The target is a Crp/Fnr family transcriptional regulator from Gammaproteobacteria.

Target sequence: MDAFDQLRKIFSALSGDDRNALLRYATFLHHDGDGVKSGEVVEAAAKENPQGLLRPKNERVVMAIRRLSETYPMLNHDKLLKQSADLMSAHLVSGREAAEVIDELEEIFQSHYQIYIDE

Starting minibinder sequence: SPHFYLLVLVRATPPEQLAPALRENGLDEDEVLEAIREYGRRHPDRELTRAYERVAREYYRSQ

Predicted complex (target, then binder):
């Protein structure tokens, strides 16, 4: 059973109020580009540096995501959720190698860090 | 968020595989529920938060 059929089954079991809540969440995800930054304070705050956490050998993807979120605590991680989940799903479902997926996750986090710096 | 990786895992993992994935990584369902509650606080649609918690609990019951 694919994920859409599973979601349909869950949706059918929800109350009308819970269905509406799920639809609002789905609408939020569909709009994607509503990447509201965490409330930016006008104060000229010093930019935070990444933490110096080292990448382990033979790291598991779930642990890499934990490490990357700890490396970049200043980022709005909610903006990274879809891309990170898509990459983890590529590993879990499509069989992409962990090291390759982790390389891409690092690129995504580094890219968002550059955006944070350029703000 | 210290729970971000749990949200990613829940979103990426087919429902029947979630409980095994938690066990393989030494993670427990209480941490997952806390991650979902924390996510809901950042996204203050209480109805959406409740729907997320229900989905997570159903996945645990299906293990």

Nothing here was measured: every structure and every effect on binding is a model's prediction.

In which direction does S1T+Y5M shift affinity? The binder's N-terminal S1 makes a backbone hydrogen bond to target H77, and Y5, in helix 1, rests against target I65 and R66. Downward; predicted affinity drops. The binder repositions, with M5 adding target V62 and F4 reaching target F109, but T1 only grazes H77. The lost hydrogen bond may contribute, though the mutations cannot be judged separately.

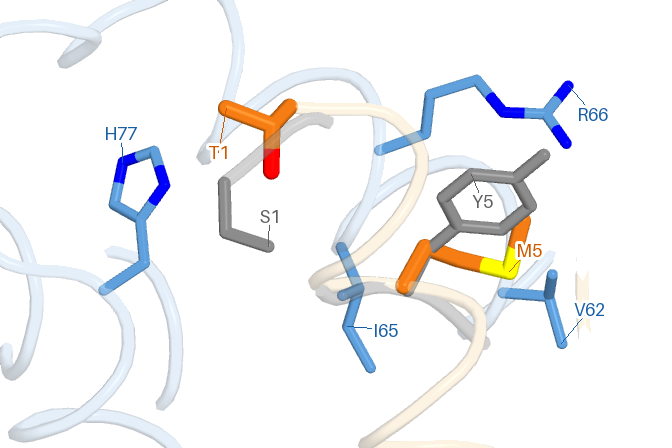
S1T+Y5M near target V62, I65, R66 and H77, with the old binder laid onto the new pose, old side chains gray, new ones orange and target residues blue. Throughout, dashed lines are the polar contacts of just the one model drawn; a bond that most other predictions lack is treated as absent in the text.

Does T13W+E24T reduce affinity? T13, in the loop after helix 1, brushes target L92, while E24 in helix 2 makes a backbone hydrogen bond with target R60. Yes, predicted affinity falls sharply. W13 lies against target L92 and V93, but T24 lets go of R60 and S1 loses its bond to target H77. The added hydrophobic contact apparently cannot offset these polar losses.

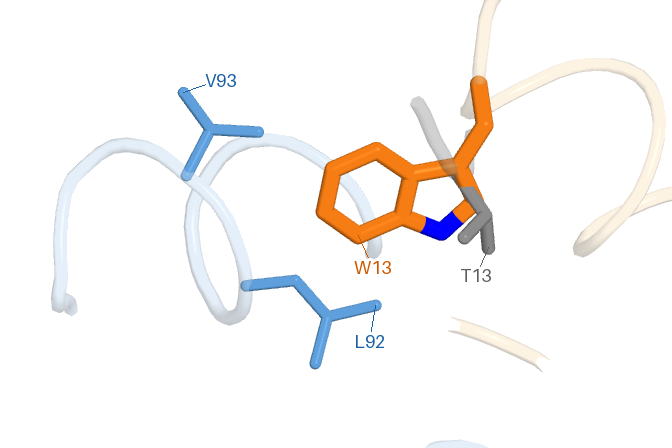
T13W beside target L92 and V93.

Is the effect of A12E+R54A positive, negative or null? A12, in helix 1, sits against target A85, M88 and S89, while R54 in helix 4 has no lasting contact. Null; predicted affinity is about the same. E12 keeps A85 and M88 but leaves S89. Binder Y5 gains target V62, while contacts with target L81, V93 and R60 are lost elsewhere. The flexible glutamate may be tolerated by turning its charge toward solvent.

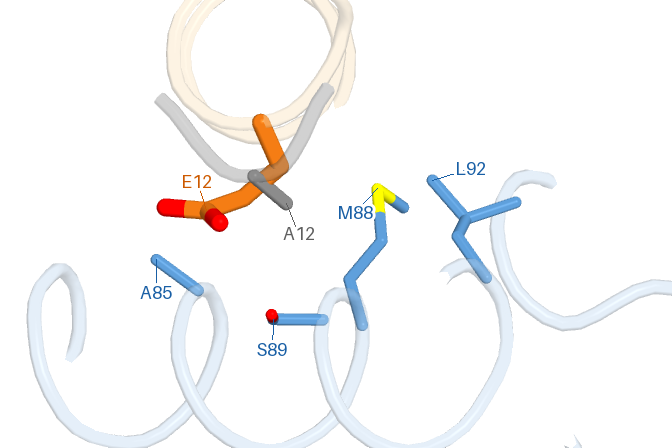
A12E with target A85, M88, S89 and L92.

Which way does E16L+R54H move affinity, given that E16 in helix 2 and R54 in helix 4 are both off the interface? Neither way; computed affinity holds about level. The binder moves, but neither new residue engages the target, which probably explains why removing these charges matters little.

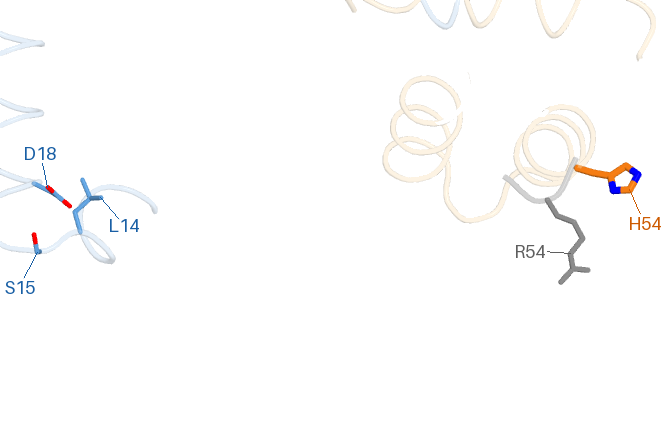
R54H with target L14, S15 and D18.

Does R11A+T13M weaken binding? R11, in helix 1, lies along target L81, K82 and A85, and T13 lightly touches target L92. Yes, modelled affinity decreases. M13 settles against L92, but A11 only skims L81 and A85, and binder P14 leaves target V93. Arginine's long aliphatic stem may supply packing that alanine cannot, although the methionine could also be responsible.

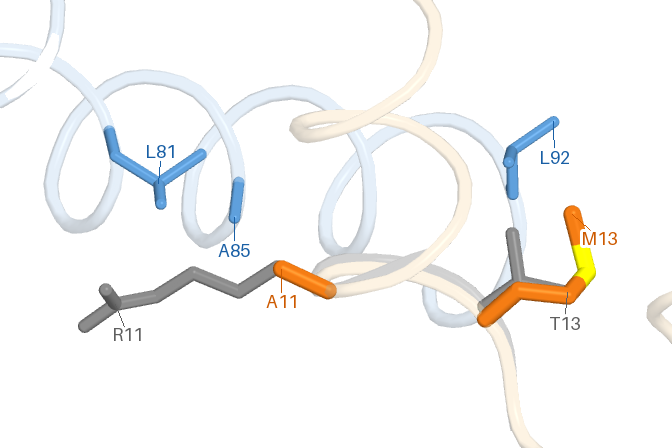
R11A+T13M near target L81, A85 and L92, with the old binder laid onto the new pose.

Is A12M+E58D positive, negative or null for affinity? A12 fits against target A85, M88 and S89, and E58 in helix 4 stays clear of the target. Strongly negative, by prediction. The model cannot place this binder reliably, so there are no new contacts to read. Methionine may crowd the target helix, and aspartate is a poorer helix former than glutamate.

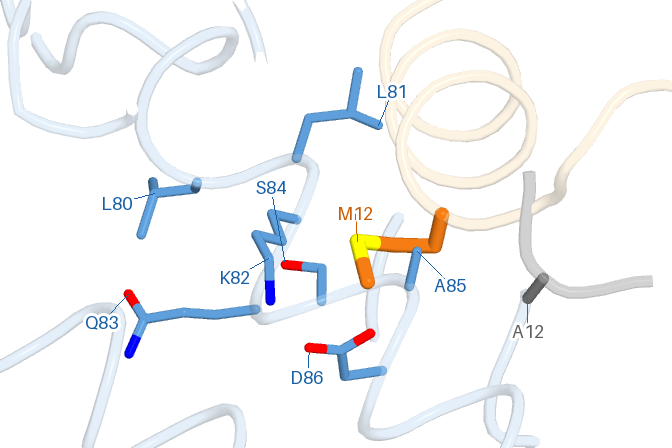
A12M, with the variant laid onto the earlier design's pose, beside target residues L80 through D86.

In which direction does A12L+E47Q shift affinity? A12 again starts against target A85, M88 and S89, while E47 in helix 4 has no stable partner on the target. Downward; predicted affinity drops steeply, and no dependable binding arrangement emerges. Both variants with a bulky hydrophobic residue at 12 have fared badly, which casts suspicion on that position, though each carries a second mutation.

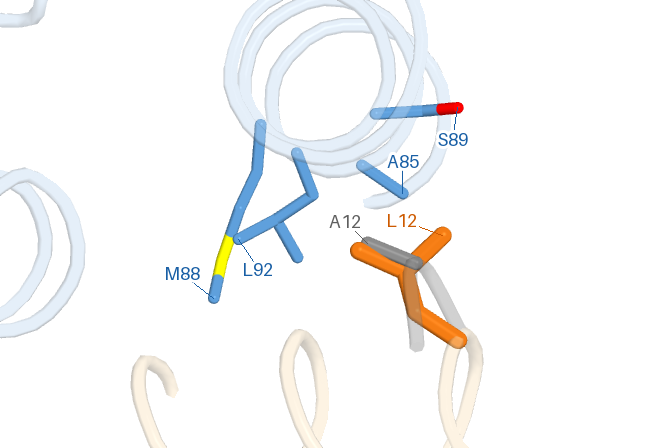
A12L with target A85, M88, S89 and L92.

Does E58M, at a helix 4 position that does not engage the target, reduce affinity? No, predicted affinity seems steady. The binder shifts, but M58 also stays off the interface. Methionine suits a helix, and the charge here appears dispensable.

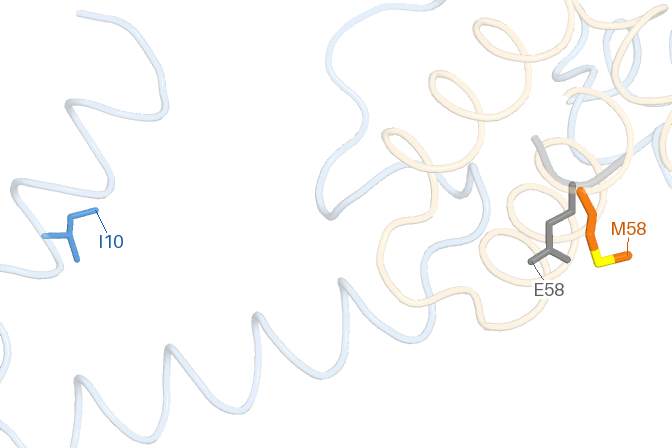
E58M with target I10.

Is the effect of R11Q positive, negative or null, given that R11 runs along target L81, K82 and A85? Null; computed affinity changes little. Q11 retains only A85, so neither the positive charge nor arginine's full reach seems essential. A medium-length polar side chain appears to be enough.

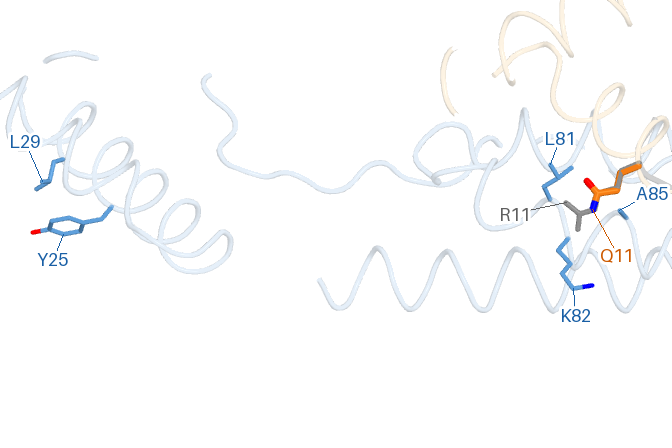
R11Q with target Y25, L29, L81, K82 and A85.

Which way does E16N, at a helix 2 position away from the interface, move affinity? Neither way; it is predicted to stay about the same. N16 finds no partner on the target, consistent with an exposed site that accepts varied chemistry.

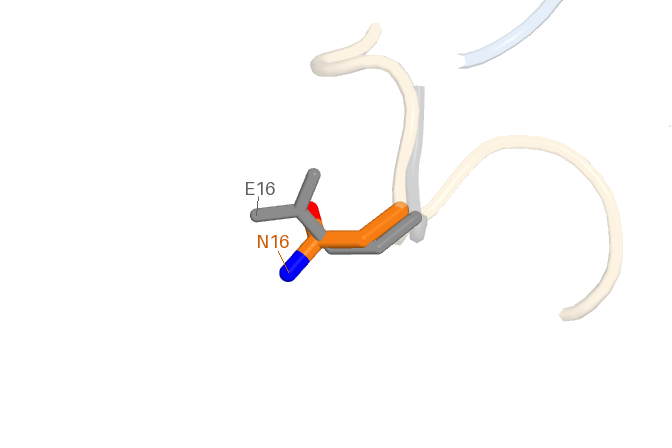
E16N, with the old binder laid onto the new pose and no target residue close enough to draw.

Does F4Y+N25L reduce affinity? F4, in helix 1, nestles among target I65, S69, H77, L80, L81 and S84, while N25 in helix 2 hydrogen-bonds to target R60 and touches V62. Yes, predicted affinity decreases. The Y4 hydroxyl bonds to S84 and nearby target backbone, but L25 keeps only V62, and binder S1, P14 and Y39 lose contacts with target H77, V93 and D78, respectively. Accommodating the hydroxyl may displace the binder, or the lost R60 bond may be the cost.

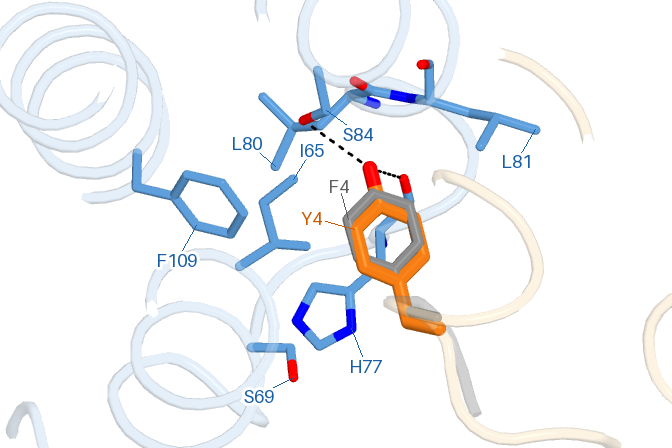
F4Y among target I65, S69, H77, L80, L81, S84 and F109.

Is A12I positive, negative or null, where alanine meets target A85, M88 and S89? Negative; modelled affinity declines. I12 loses S89, and binder L9 and P14 part from target M88 and V93, although Y5 gains a hydrogen bond to target R66. With no second mutation, this implicates position 12 directly. Hydrophobic bulk probably wedges the helices apart, whereas glutamate may escape toward water.

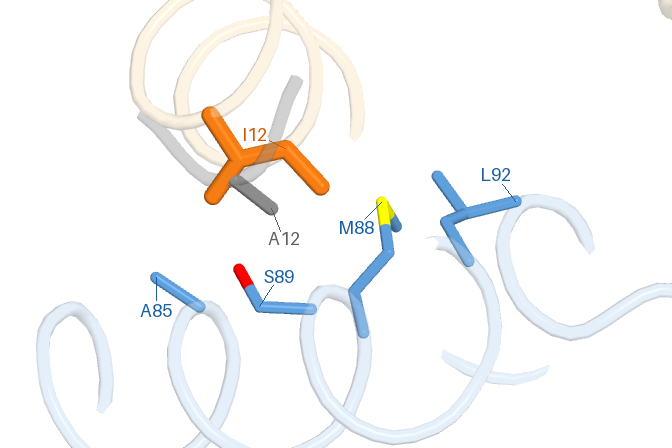
A12I with target A85, M88, S89 and L92.

In which direction does Y5E+A21Q shift affinity? Y5 leans on target I65 and R66, and A21 in helix 2 makes no persistent contact. Upward; predicted affinity rises, and this becomes the best design so far. E5 keeps both neighbors, adds target V62 and forms a salt bridge with R66, while Q21 just reaches target L92. Charge pairing is a plausible reason, since the uncharged M5 has the same neighbors without the bridge, but neither mutation is tested alone.

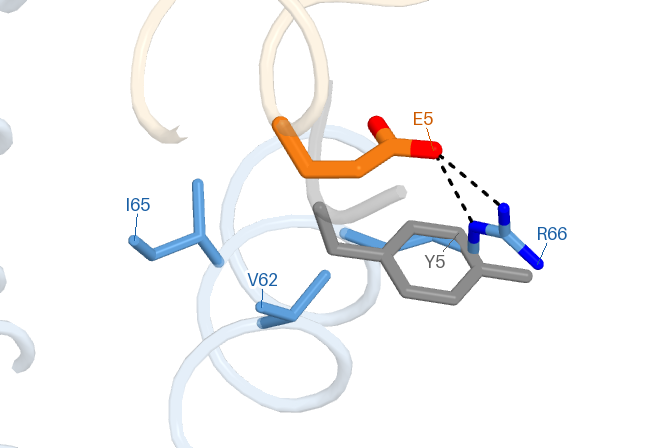
Y5E with target V62, I65 and R66.

Does adding L9A+V10Q to this new design reduce affinity? In helix 1, L9 contacts target V62 and M88, while its neighbor V10 does not engage the target. Yes, predicted affinity drops greatly, and the model finds no convincing placement. Alanine may leave a hydrophobic gap at the interface, and glutamine at 10 could disturb the binder's own packing.

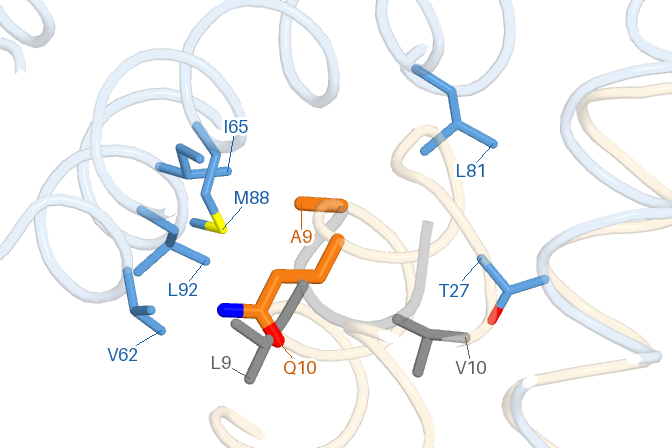
L9A+V10Q, with the variant laid onto the earlier design's pose, near target T27, V62, I65, L81, M88 and L92.

Is L18G, at a helix 2 residue with no regular target contact, positive, negative or null? Strongly negative in the prediction. G18 makes no contact either, but binder P14 leaves target V93, and Y39 and H43 lose their interactions with target D78, although Q21 moves closer to target L92. Glycine removes a hydrophobic side chain and favors flexibility, so it probably loosens the fold that presents the interface.

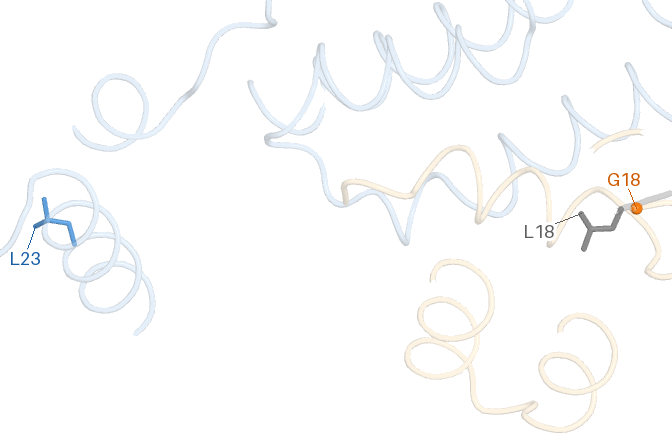
L18G with target L23.

Which way does L9F move affinity, given that leucine touches target V62 and M88? Neither way; predicted affinity is roughly unchanged. F9 keeps M88 and gives up V62, and the binder stays in place. In this setting, another large hydrophobic side chain seems an adequate substitute.

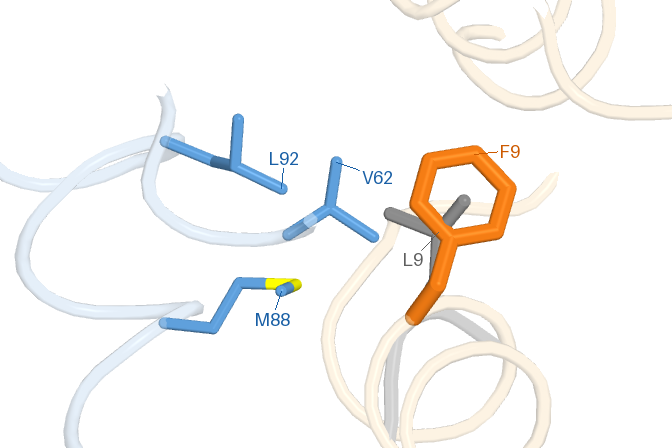
L9F with target V62, M88 and L92.

Does V8A reduce affinity? V8, in helix 1, is surrounded by target I65, L81, S84, A85 and M88. No, predicted affinity increases, and V8A joins Y5E+A21Q in the best design so far. A8 touches only A85, and the binder resettles, bringing Q21 against target L92 and N25 against target M63. Meanwhile S1, P14 and Y39 lose contacts with target H77, V93 and D78. The contacts alone do not explain the gain, but alanine favors helices more than valine does and may allow a closer fit.

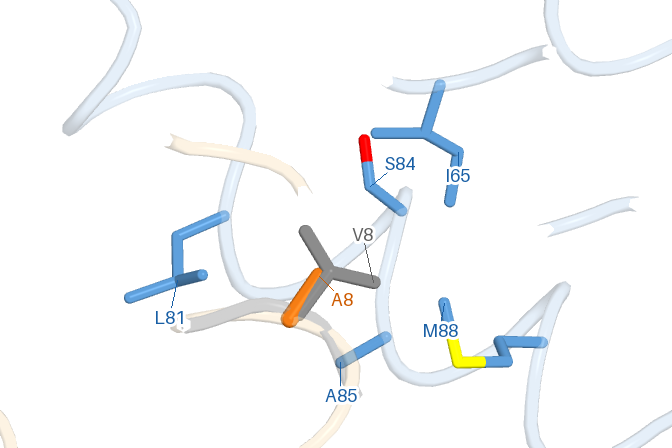
V8A with target I65, L81, S84, A85 and M88.

Is L9F+E34A positive, negative or null on this background? L9 now touches only target M88, and E34 in helix 3 is off the interface. Negative; computed affinity falls a long way. F9 keeps M88 and A34 touches nothing on the target, but the rearrangement seen with V8A reverses: the binder regains target H77, V93 and D78 contacts and loses those with L92 and M63. Since L9F was neutral earlier, either the ring suits the A8 design poorly or E34 matters indirectly.

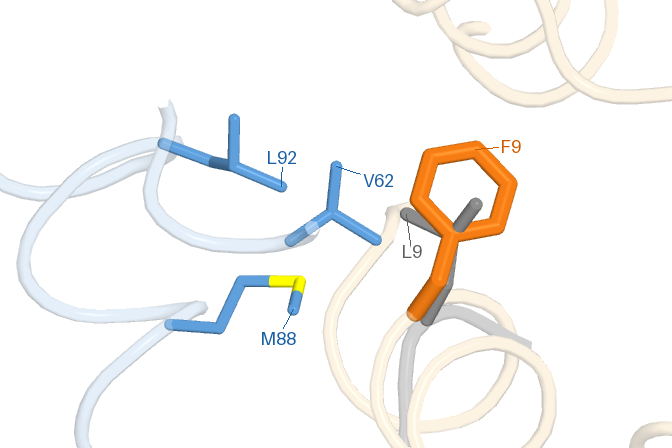
L9F with target V62, M88 and L92.

In which direction does L9P, replacing the leucine against target M88, shift affinity? Downward; predicted affinity drops heavily, with no reliable bound arrangement. Proline cannot donate a backbone hydrogen bond and probably distorts helix 1, which carries most of the interface.

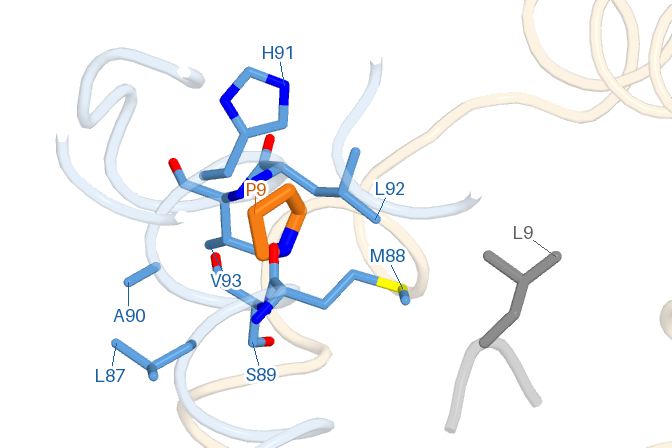
L9P, with the variant laid onto the earlier design's pose, beside target residues L87 through V93.

The best design overall carries Y5E+V8A+A21Q. It is predicted to bind far better than the start, and its interface is modelled with confidence.

Final sequence: SPHFELLALVRATPPEQLAPQLRENGLDEDEVLEAIREYGRRHPDRELTRAYERVAREYYRSQ

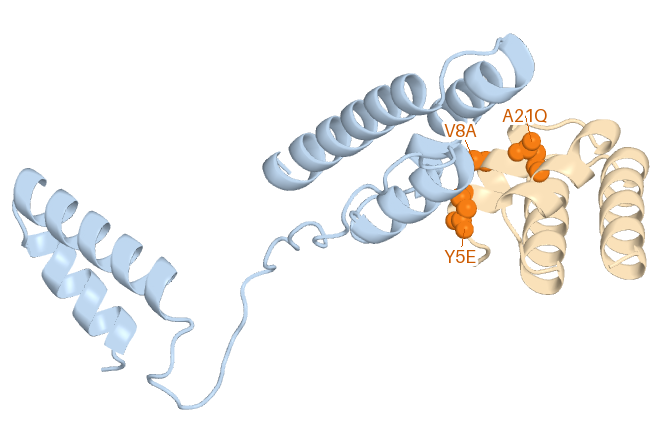
The whole final complex, with the target pale blue, the binder pale orange and the side chains that differ from the start as orange spheres.

The predictions favor a binder whose first helix lies closely against the target's helices. That means phenylalanine at 4 among target I65, S69, H77, L80, L81 and S84, glutamate at 5 opposite target R66, and leucine at 9 against target M88, with L7 touching target L81. Small side chains suit positions 8 and 12, which face target A85, although glutamate is tolerated at 12. Position 11 accepts arginine or glutamine.

Around this core, the favored design places Q21 against target L92 and N25 against target V62 and M63, with salt bridges from E24 to target R60 and from R42 to target D78. Their individual contributions are not isolated. Binder positions 16, 54 and 58 tolerate several substitutions.

The predictions argue against bulky hydrophobic residues at 12, proline at 9 and glycine at 18, and more tentatively against shrinking L9 or R11 to alanine or giving up the polar links to target R60. Here they favor a close fit, complementary charges and intact helices over added bulk.